The binder covered a largely hydrophobic surface of Type II secretion system protein E from the Terrabacteria group, where an exposed β-strand lies beside a helical patch. One binder strand paired with the target's strand, and helices packed on either side.

Target sequence: MVMMAGMELPLKAIREQVASSIELIIHQERLKDGTRKVVKVSEVQGMEGDTIVMQDLFVFHYAGIQNGIVKGNLKATGLRPQFLSKLTANGIEIPESVFEK

Starting binder: ENDEVENLAAAGALTAILAAAAGNKKAKKYAKKLTKGFKKLFKKNEKDVEEDDDGDTSIIVPLDAIMDVLKDVLKDS

Predicted complex (target, then binder):
């Protein structure tokens, strides 16, 4: 299968990346107000057989509808991402409290 | 502010989270630079992307791309 560079989601590269590195998956949904919002941010942990194992880092918490607009925000799940060690190795420090509930 | 904001909703959310971690005085710099970095990634492939499907889409963001943007943003500190 030949993939174009860029926006073609590179399924082949994803499988190789899971074997050697970490990727984030940002899940979007079309909400009741017709907008598209991020409802989940996940970190790829690896593979179990043919299944990509992911860890949810942030999940959208619905807070209702106001004036026809969906209200809510992303909240941390409390799970610590594996990519923090890679950031530290590259001299980038993010407080772990960002990922705590 | 323009139509590209929807393509970067995911990038914007990640940007806001990481910018908050870096502190108040750098929050605008981080948010702006990170959003531009991810916006370029998605805009580069805009012609081949359908952003409205059956309501669910997943965007895969390589950590290397995130780290490149973070390194650029943080060296301004």
């Amino acid at each position: 299968m030949v993939m174009m560079a860029g926006m073609e989601l590179p399924l082949k590269a994803i499988r190789e990346q899971v074997a050697s590195s970490i990727e984030l998956i940002i899940h979007q949904e079309r909400l009741k107000d017709g907008t598209r919002k991020v409802v989940k941010v996940s970190e790829v942990q690896g593979m179990e057989g043919d299944t990509i194992v992911m860890q949810d880092l942030f999940v959208f918490h619905y807070a209702g509808i106001q004036n026809g607009i969906v209200k809510g925000n992303l909240k941390a799940t409390g799970l610590r991402p594996q990519f923090l060690s890679k950031l530290t190795a590259n001299g980038i420090e993010i407080p772990e409290s960002v990922f705590e509930k | 502010e323009n139509d590209e904001v929807e393509n970067l909703a995911a990038a914007g959310a990640l940007t806001a989270i990481l910018a908050a971690a870096a502190g108040n005085k750098k929050a605008k710099k981080y948010a702006k630079k990170l959003t531009k970095g991810f916006k370029k990634l998605f805009k580069k492939n805009e012609k081949d992307v359908e952003e409205d499907d059956d309501g669910d889409t997943s965007i895969i963001v390589p950590l290397d791309a995130i780290m490149d943007v973070l390194k650029d943003v943080l060296k301004d500190s």

All structures and binding outcomes here were predicted from models, not measured. Each variant was compared with its parent, the best design up to that point.

## Variant 1: Glu6→Ile

Once Glu6→Ile was introduced, the predicted interaction strengthened. In the binder's first helix, Glu6 had formed a salt bridge with target Arg36. Isoleucine instead packed against that arginine and made a backbone hydrogen bond with target Gln28, while binder Val5 and Thr57 also engaged Arg36. Arginine's long hydrocarbon stem can support such packing, which may have outweighed the lost charge pair. This variant became the parent.

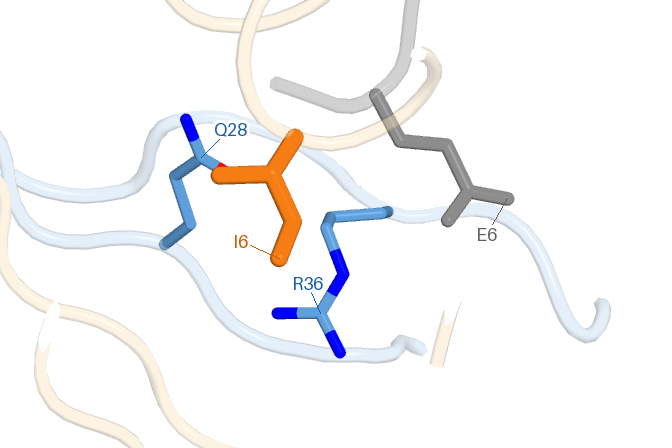
Glu6→Ile near target Gln28 and Arg36, with the old side chain overlaid in gray, the new one in orange and target residues in blue. Here and below, any dashes link polar atoms that lie close in one sampled model; the discussion ignores those that don't recur across predictions.

## Variant 2: Ile6→Phe + Leu18→Met

With Ile6→Phe + Leu18→Met, the modeled hold on the target loosened. Phe6 added packing against target Gln28, but binder Val5 and Thr57 lost their contacts with Arg36. Further along the helix, Met18 gave up leucine's faint contact with target Ile94. The ring may have crowded its neighbors, though either mutation could have been responsible.

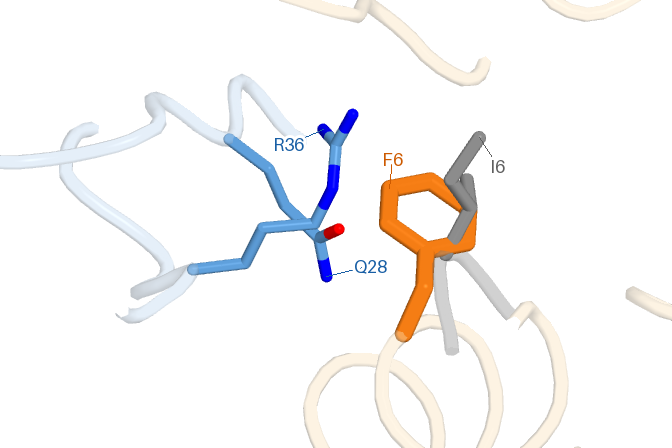
Ile6→Phe beside target Gln28 and Arg36.

## Variant 3: Ala21→Val + Leu63→Tyr

Ala21→Val + Leu63→Tyr greatly hurt predicted binding, and the binder could no longer be placed reliably. Ala21 had grazed target Ile94, Pro95 and Val98, while Leu63, in the third helix, had nestled against Ile22, Phe83 and Lys86. Either larger side chain might have been too bulky.

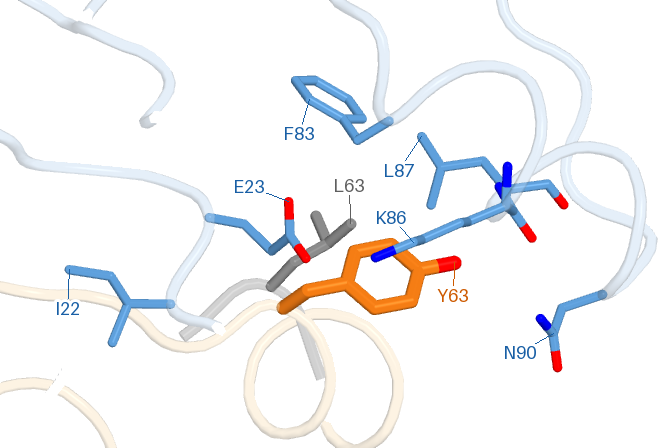
Leu63→Tyr among target Ile22, Phe83, Lys86 and Leu87.

## Variant 4: Phe42→Tyr

The computed effect of Phe42→Tyr was strongly unfavorable, with no dependable model of the complex. Phe42, in the second helix, had rested on target Ile26. Tyrosine adds only a hydroxyl, suggesting that this greasy site had no room or partner for a polar group.

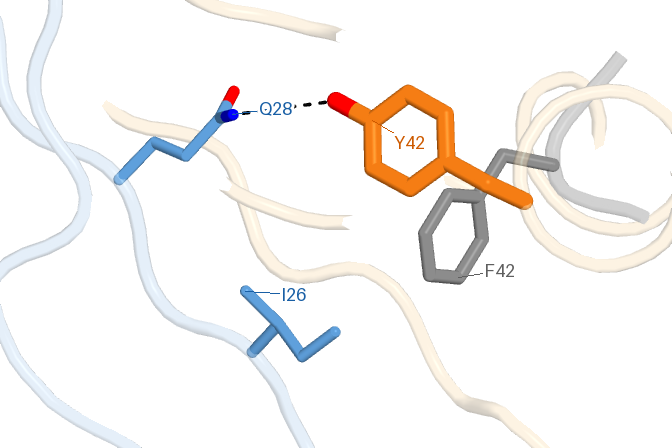
Phe42→Tyr near target Ile26 and Gln28.

## Variant 5: Asp48→Asn + Met67→Ile

Once Asp48→Asn + Met67→Ile was introduced, the modeled interaction grew stronger. In a binder loop, Asn48 brushed target Pro10, Ala13 and Gln17, where aspartate had made no lasting contact. In the third helix, Ile67 retained methionine's packing against target Lys86, Leu87, Asn90 and Ile92. Binder Thr57 gained a hydrogen bond to Gln28. The contacts did not reveal which mutation mattered, and both were carried forward.

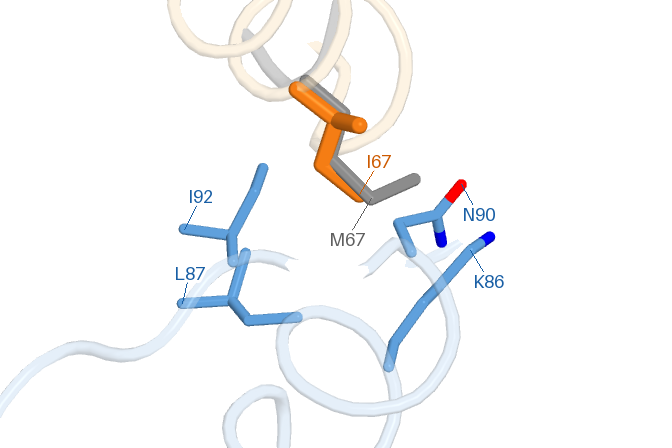
Met67→Ile against target Lys86, Leu87, Asn90 and Ile92.

## Variant 6: Ala10→Gly

With Ala10→Gly, the predicted grip slackened. Ala10 had packed against target Ile26, which glycine only skimmed, and binder Leu14 and Val61 lost contact with Ile26 too. Removing the methyl group probably left a gap and made the first helix less stable.

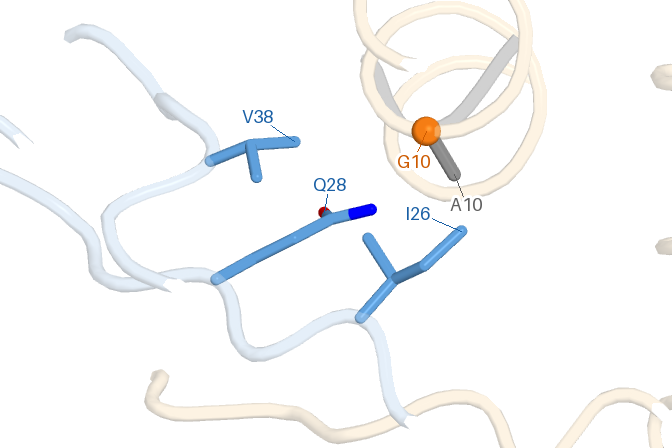
Ala10→Gly facing target Ile26, Gln28 and Val38.

## Variant 7: Ile59→Leu + Asp64→Asn

Ile59→Leu + Asp64→Asn reduced predicted binding. On the pairing strand, Leu59 kept the backbone hydrogen bond to target Ile26, but nearby Thr57 lost a hydrogen bond to Gln28. In the third helix, Asp64's salt bridge with target Lys86 became a neutral hydrogen bond. Weaker electrostatics or leucine's lower strand preference could explain the decline.

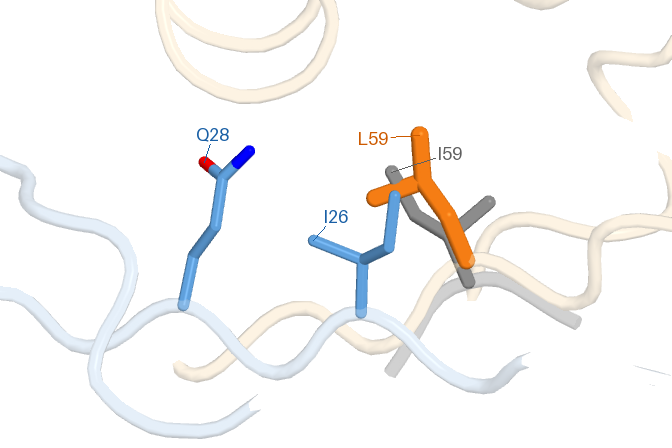
Ile59→Leu beside target Ile26 and Gln28.

## Variant 8: Ile6→Leu

Ile6→Leu was unfavorable for modeled binding. Leu6 kept isoleucine's contacts and added packing on target Gln28, yet binder Val5 and Thr57 let go of Arg36, as they had with Phe6. Since leucine and isoleucine are isomers, shape seemed decisive: branching at the β-carbon, next to the backbone, may have suited this spot.

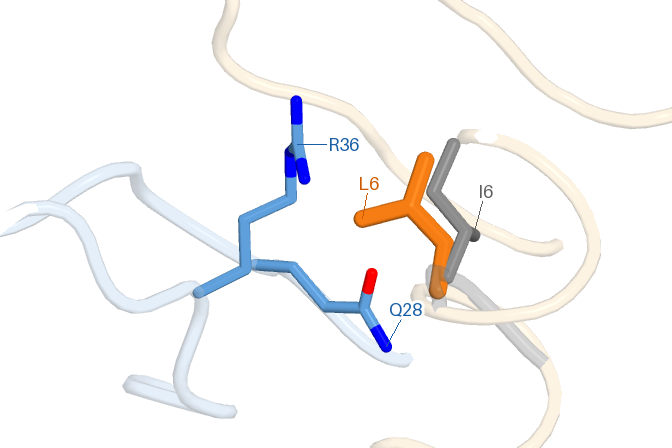
Ile6→Leu beside target Gln28 and Arg36.

## Variant 9: Ile59→Trp

Once Ile59→Trp was introduced, the predicted interaction weakened sharply. The backbone bond to target Ile26 survived, but binder Ala10 lost its packing on Ile26, Val5 left Arg36 and Thr57 lost a hydrogen bond to Gln28. The large indole plausibly pushed the first helix out of position.

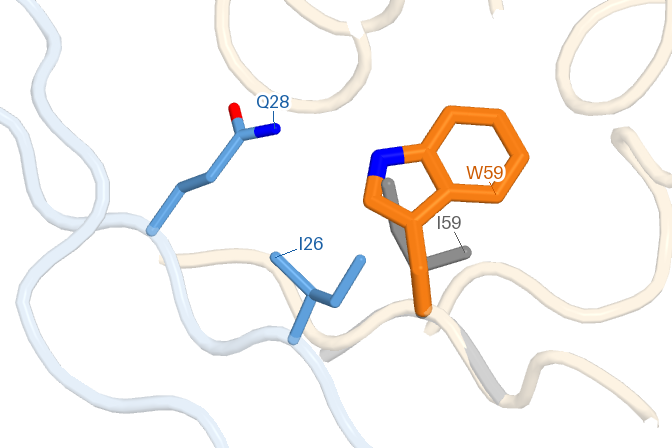
Ile59→Trp near target Ile26 and Gln28.

## Variant 10: Ile6→Val + Ile60→Thr

With Ile6→Val + Ile60→Thr, the computed hold was about the same, and the parent was retained. Val6, also β-branched, preserved the contacts with target Gln28 and Arg36. On the pairing strand, Thr60 kept target Glu23 but gave up Pro10, Ile14 and Ile25. Those contacts may have been dispensable, unless the mutations offset each other.

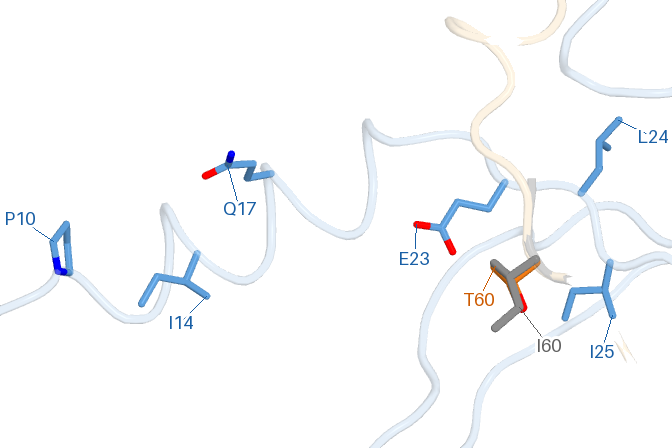
Ile60→Thr near target Pro10, Ile14, Glu23 and Ile25.

## Variant 11: Ala21→Tyr + Asp56→Gln

Ala21→Tyr + Asp56→Gln hurt predicted binding. Tyr21 packed on target Val98, which alanine had only grazed. On the pairing strand, Gln56 replaced a like-charge encounter with target Glu29 by a hydrogen bond. Despite these local gains, binder Val5 lost Arg36, and Leu14 and Val61 lost Ile26. Tyrosine may have displaced the helix, but its effect was not isolated.

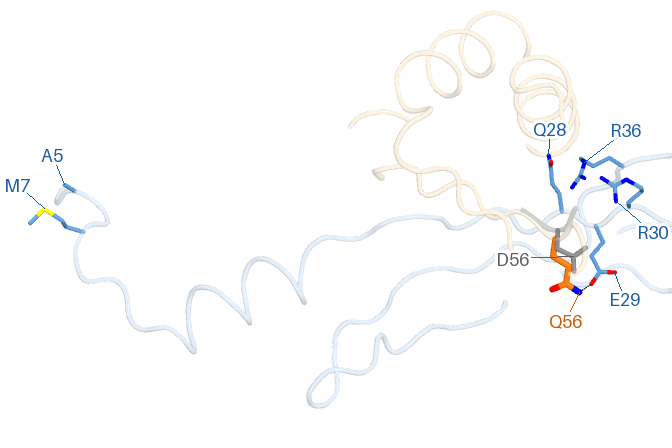
Asp56→Gln near target Gln28, Glu29, Arg30 and Arg36.

## Variant 12: Asp56→Asn

The modeled effect of Asp56→Asn was favorable. Aspartate had pressed against target Glu29, whereas asparagine only lightly touched it and Met7, Gln28 and Arg30. Relief of charge repulsion was the likely benefit, one that the longer glutamine or its accompanying Tyr21 may have masked earlier. Asn56 joined the parent.

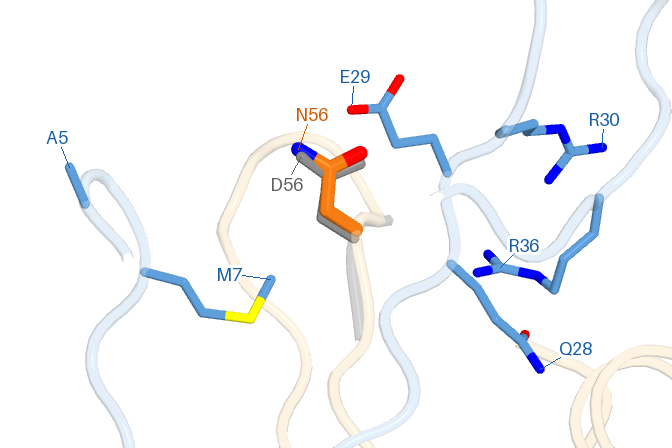
Asp56→Asn near target Met7, Gln28, Glu29 and Arg30.

## Variant 13: Val61→Asn

Once Val61→Asn was introduced, predicted binding fell steeply and no credible bound arrangement emerged. Val61 had both packed against target Leu24 and hydrogen-bonded to it backbone to backbone. Asparagine is polar and a poor strand former, so it probably undermined both roles.

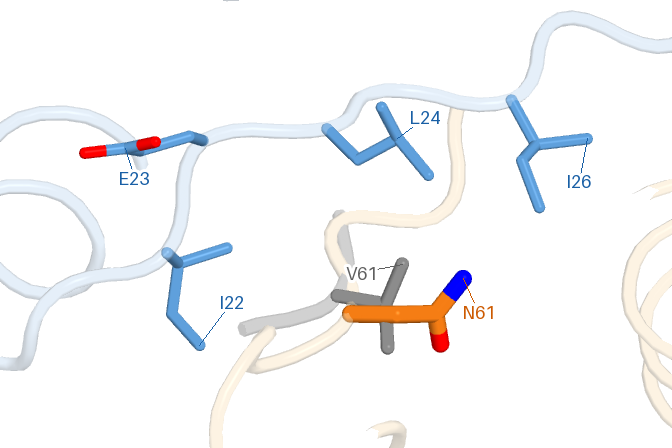
Val61→Asn near target Ile22, Glu23, Leu24 and Ile26.

## Variant 14: Phe42→Tyr

With Phe42→Tyr, now on the newer parent, the predicted hold loosened greatly. This time the complex could be modeled, and Tyr42 scarcely reached target Ile26, where phenylalanine had packed. Binder Ala9 also lost contact with Arg36. The hydroxyl again appeared poorly tolerated.

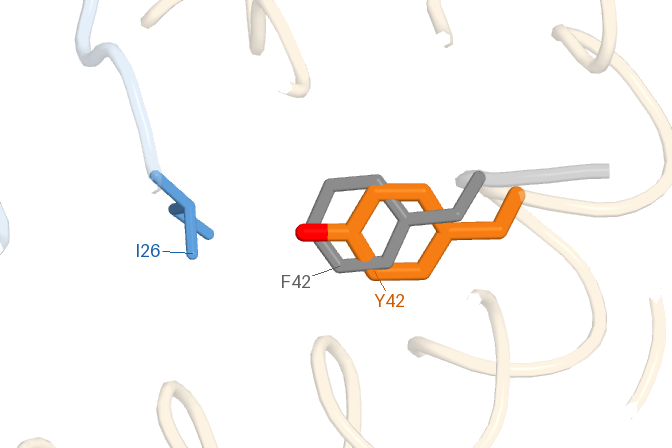
Phe42→Tyr beside target Ile26.

## Variant 15: Ser58→Thr + Ile60→Leu

Ser58→Thr + Ile60→Leu helped predicted binding. Thr58 preserved serine's hydrogen bond to target His27, while Leu60 packed on Ile22 and Ile25 in place of isoleucine's Pro10 and Ile14. Binder Val61 gained a backbone hydrogen bond with Glu23 and packing on Ile26, and Pro62 took over from Leu63 against Ile22. Threonine's strand preference or leucine's different reach may have improved the pairing. Both were carried forward.

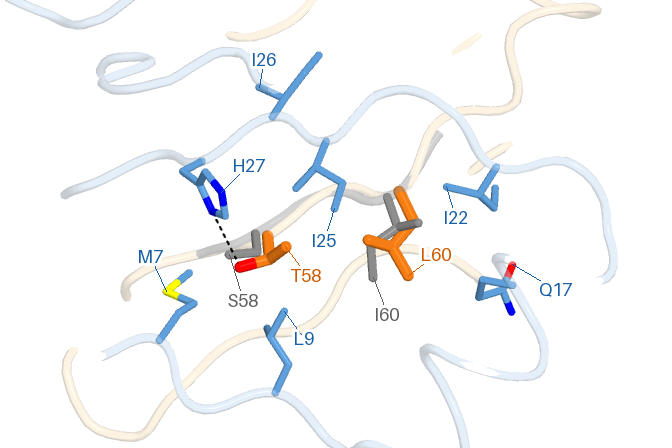
Ser58→Thr + Ile60→Leu along target Ile22, Ile25, Ile26 and His27.

## Variant 16: Ala10→Met + Ile59→Leu

Ala10→Met + Ile59→Leu proved highly unfavorable for computed binding. Met10 packed on target Gln28, which alanine had only skimmed, and Leu59 added packing to its backbone bond with Ile26. However, binder Ile6 lost its hydrogen bond to Gln28, Phe42 left Ile26 and Val61 stopped packing on Leu24. Either mutation may have crowded out these established contacts.

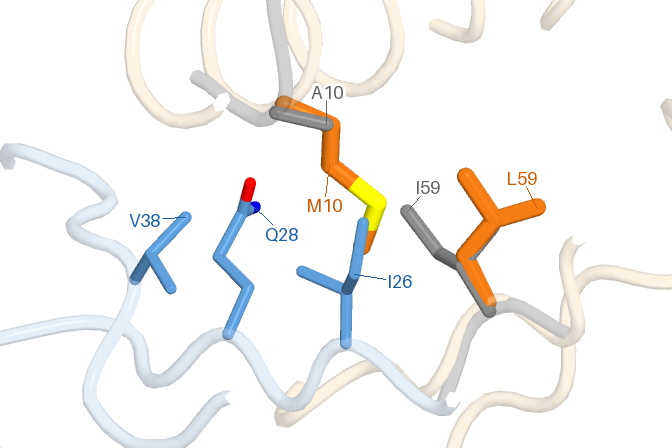
Ala10→Met + Ile59→Leu near target Ile26, Gln28 and Val38.

## What this target wants from a binder

Variant 15 was the best design, with a confidently modeled interface and far better predicted binding than the start. It carried Glu6→Ile + Asp48→Asn + Asp56→Asn + Ser58→Thr + Ile60→Leu + Met67→Ile.

Final binder: ENDEVINLAAAGALTAILAAAAGNKKAKKYAKKLTKGFKKLFKKNEKNVEEDDDGNTTILVPLDAIIDVLKDVLKDS

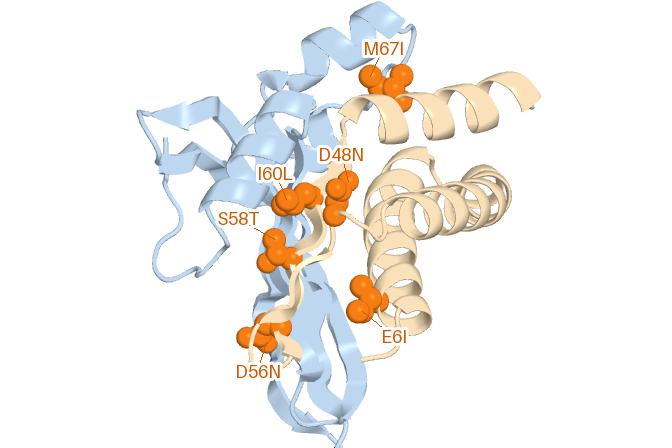
The final complex, with the target in pale blue, the binder in pale orange and the mutated side chains as orange spheres.

The predictions favored a binder strand whose residues 57, 59 and 61 paired with the target backbone from Glu23 to Gln28. Hydrophobic, β-branched Ile59 and Val61 suited it, alongside a hydroxyl at 58 for target His27 and leucine at 60. Binder position 6 preferred a β-branched hydrophobe against target Arg36, and position 56 a short, neutral amide beside Glu29. Around target Ile26, the models favored the binder's small Ala10 and nonpolar Phe42. Aliphatic side chains at binder positions 63, 67 and 70 covered the helical patch of target Phe83, Leu87 and Ile92.

The predictions argued against an acid at binder position 56, glycine at 10, tryptophan at 59 and polar groups at 42 or 61. Enlarging Ala10, Ala21 or Leu63 also fared poorly, though only in paired mutations. Throughout, a new contact at the mutated residue seldom helped predicted binding when its neighbors lost theirs.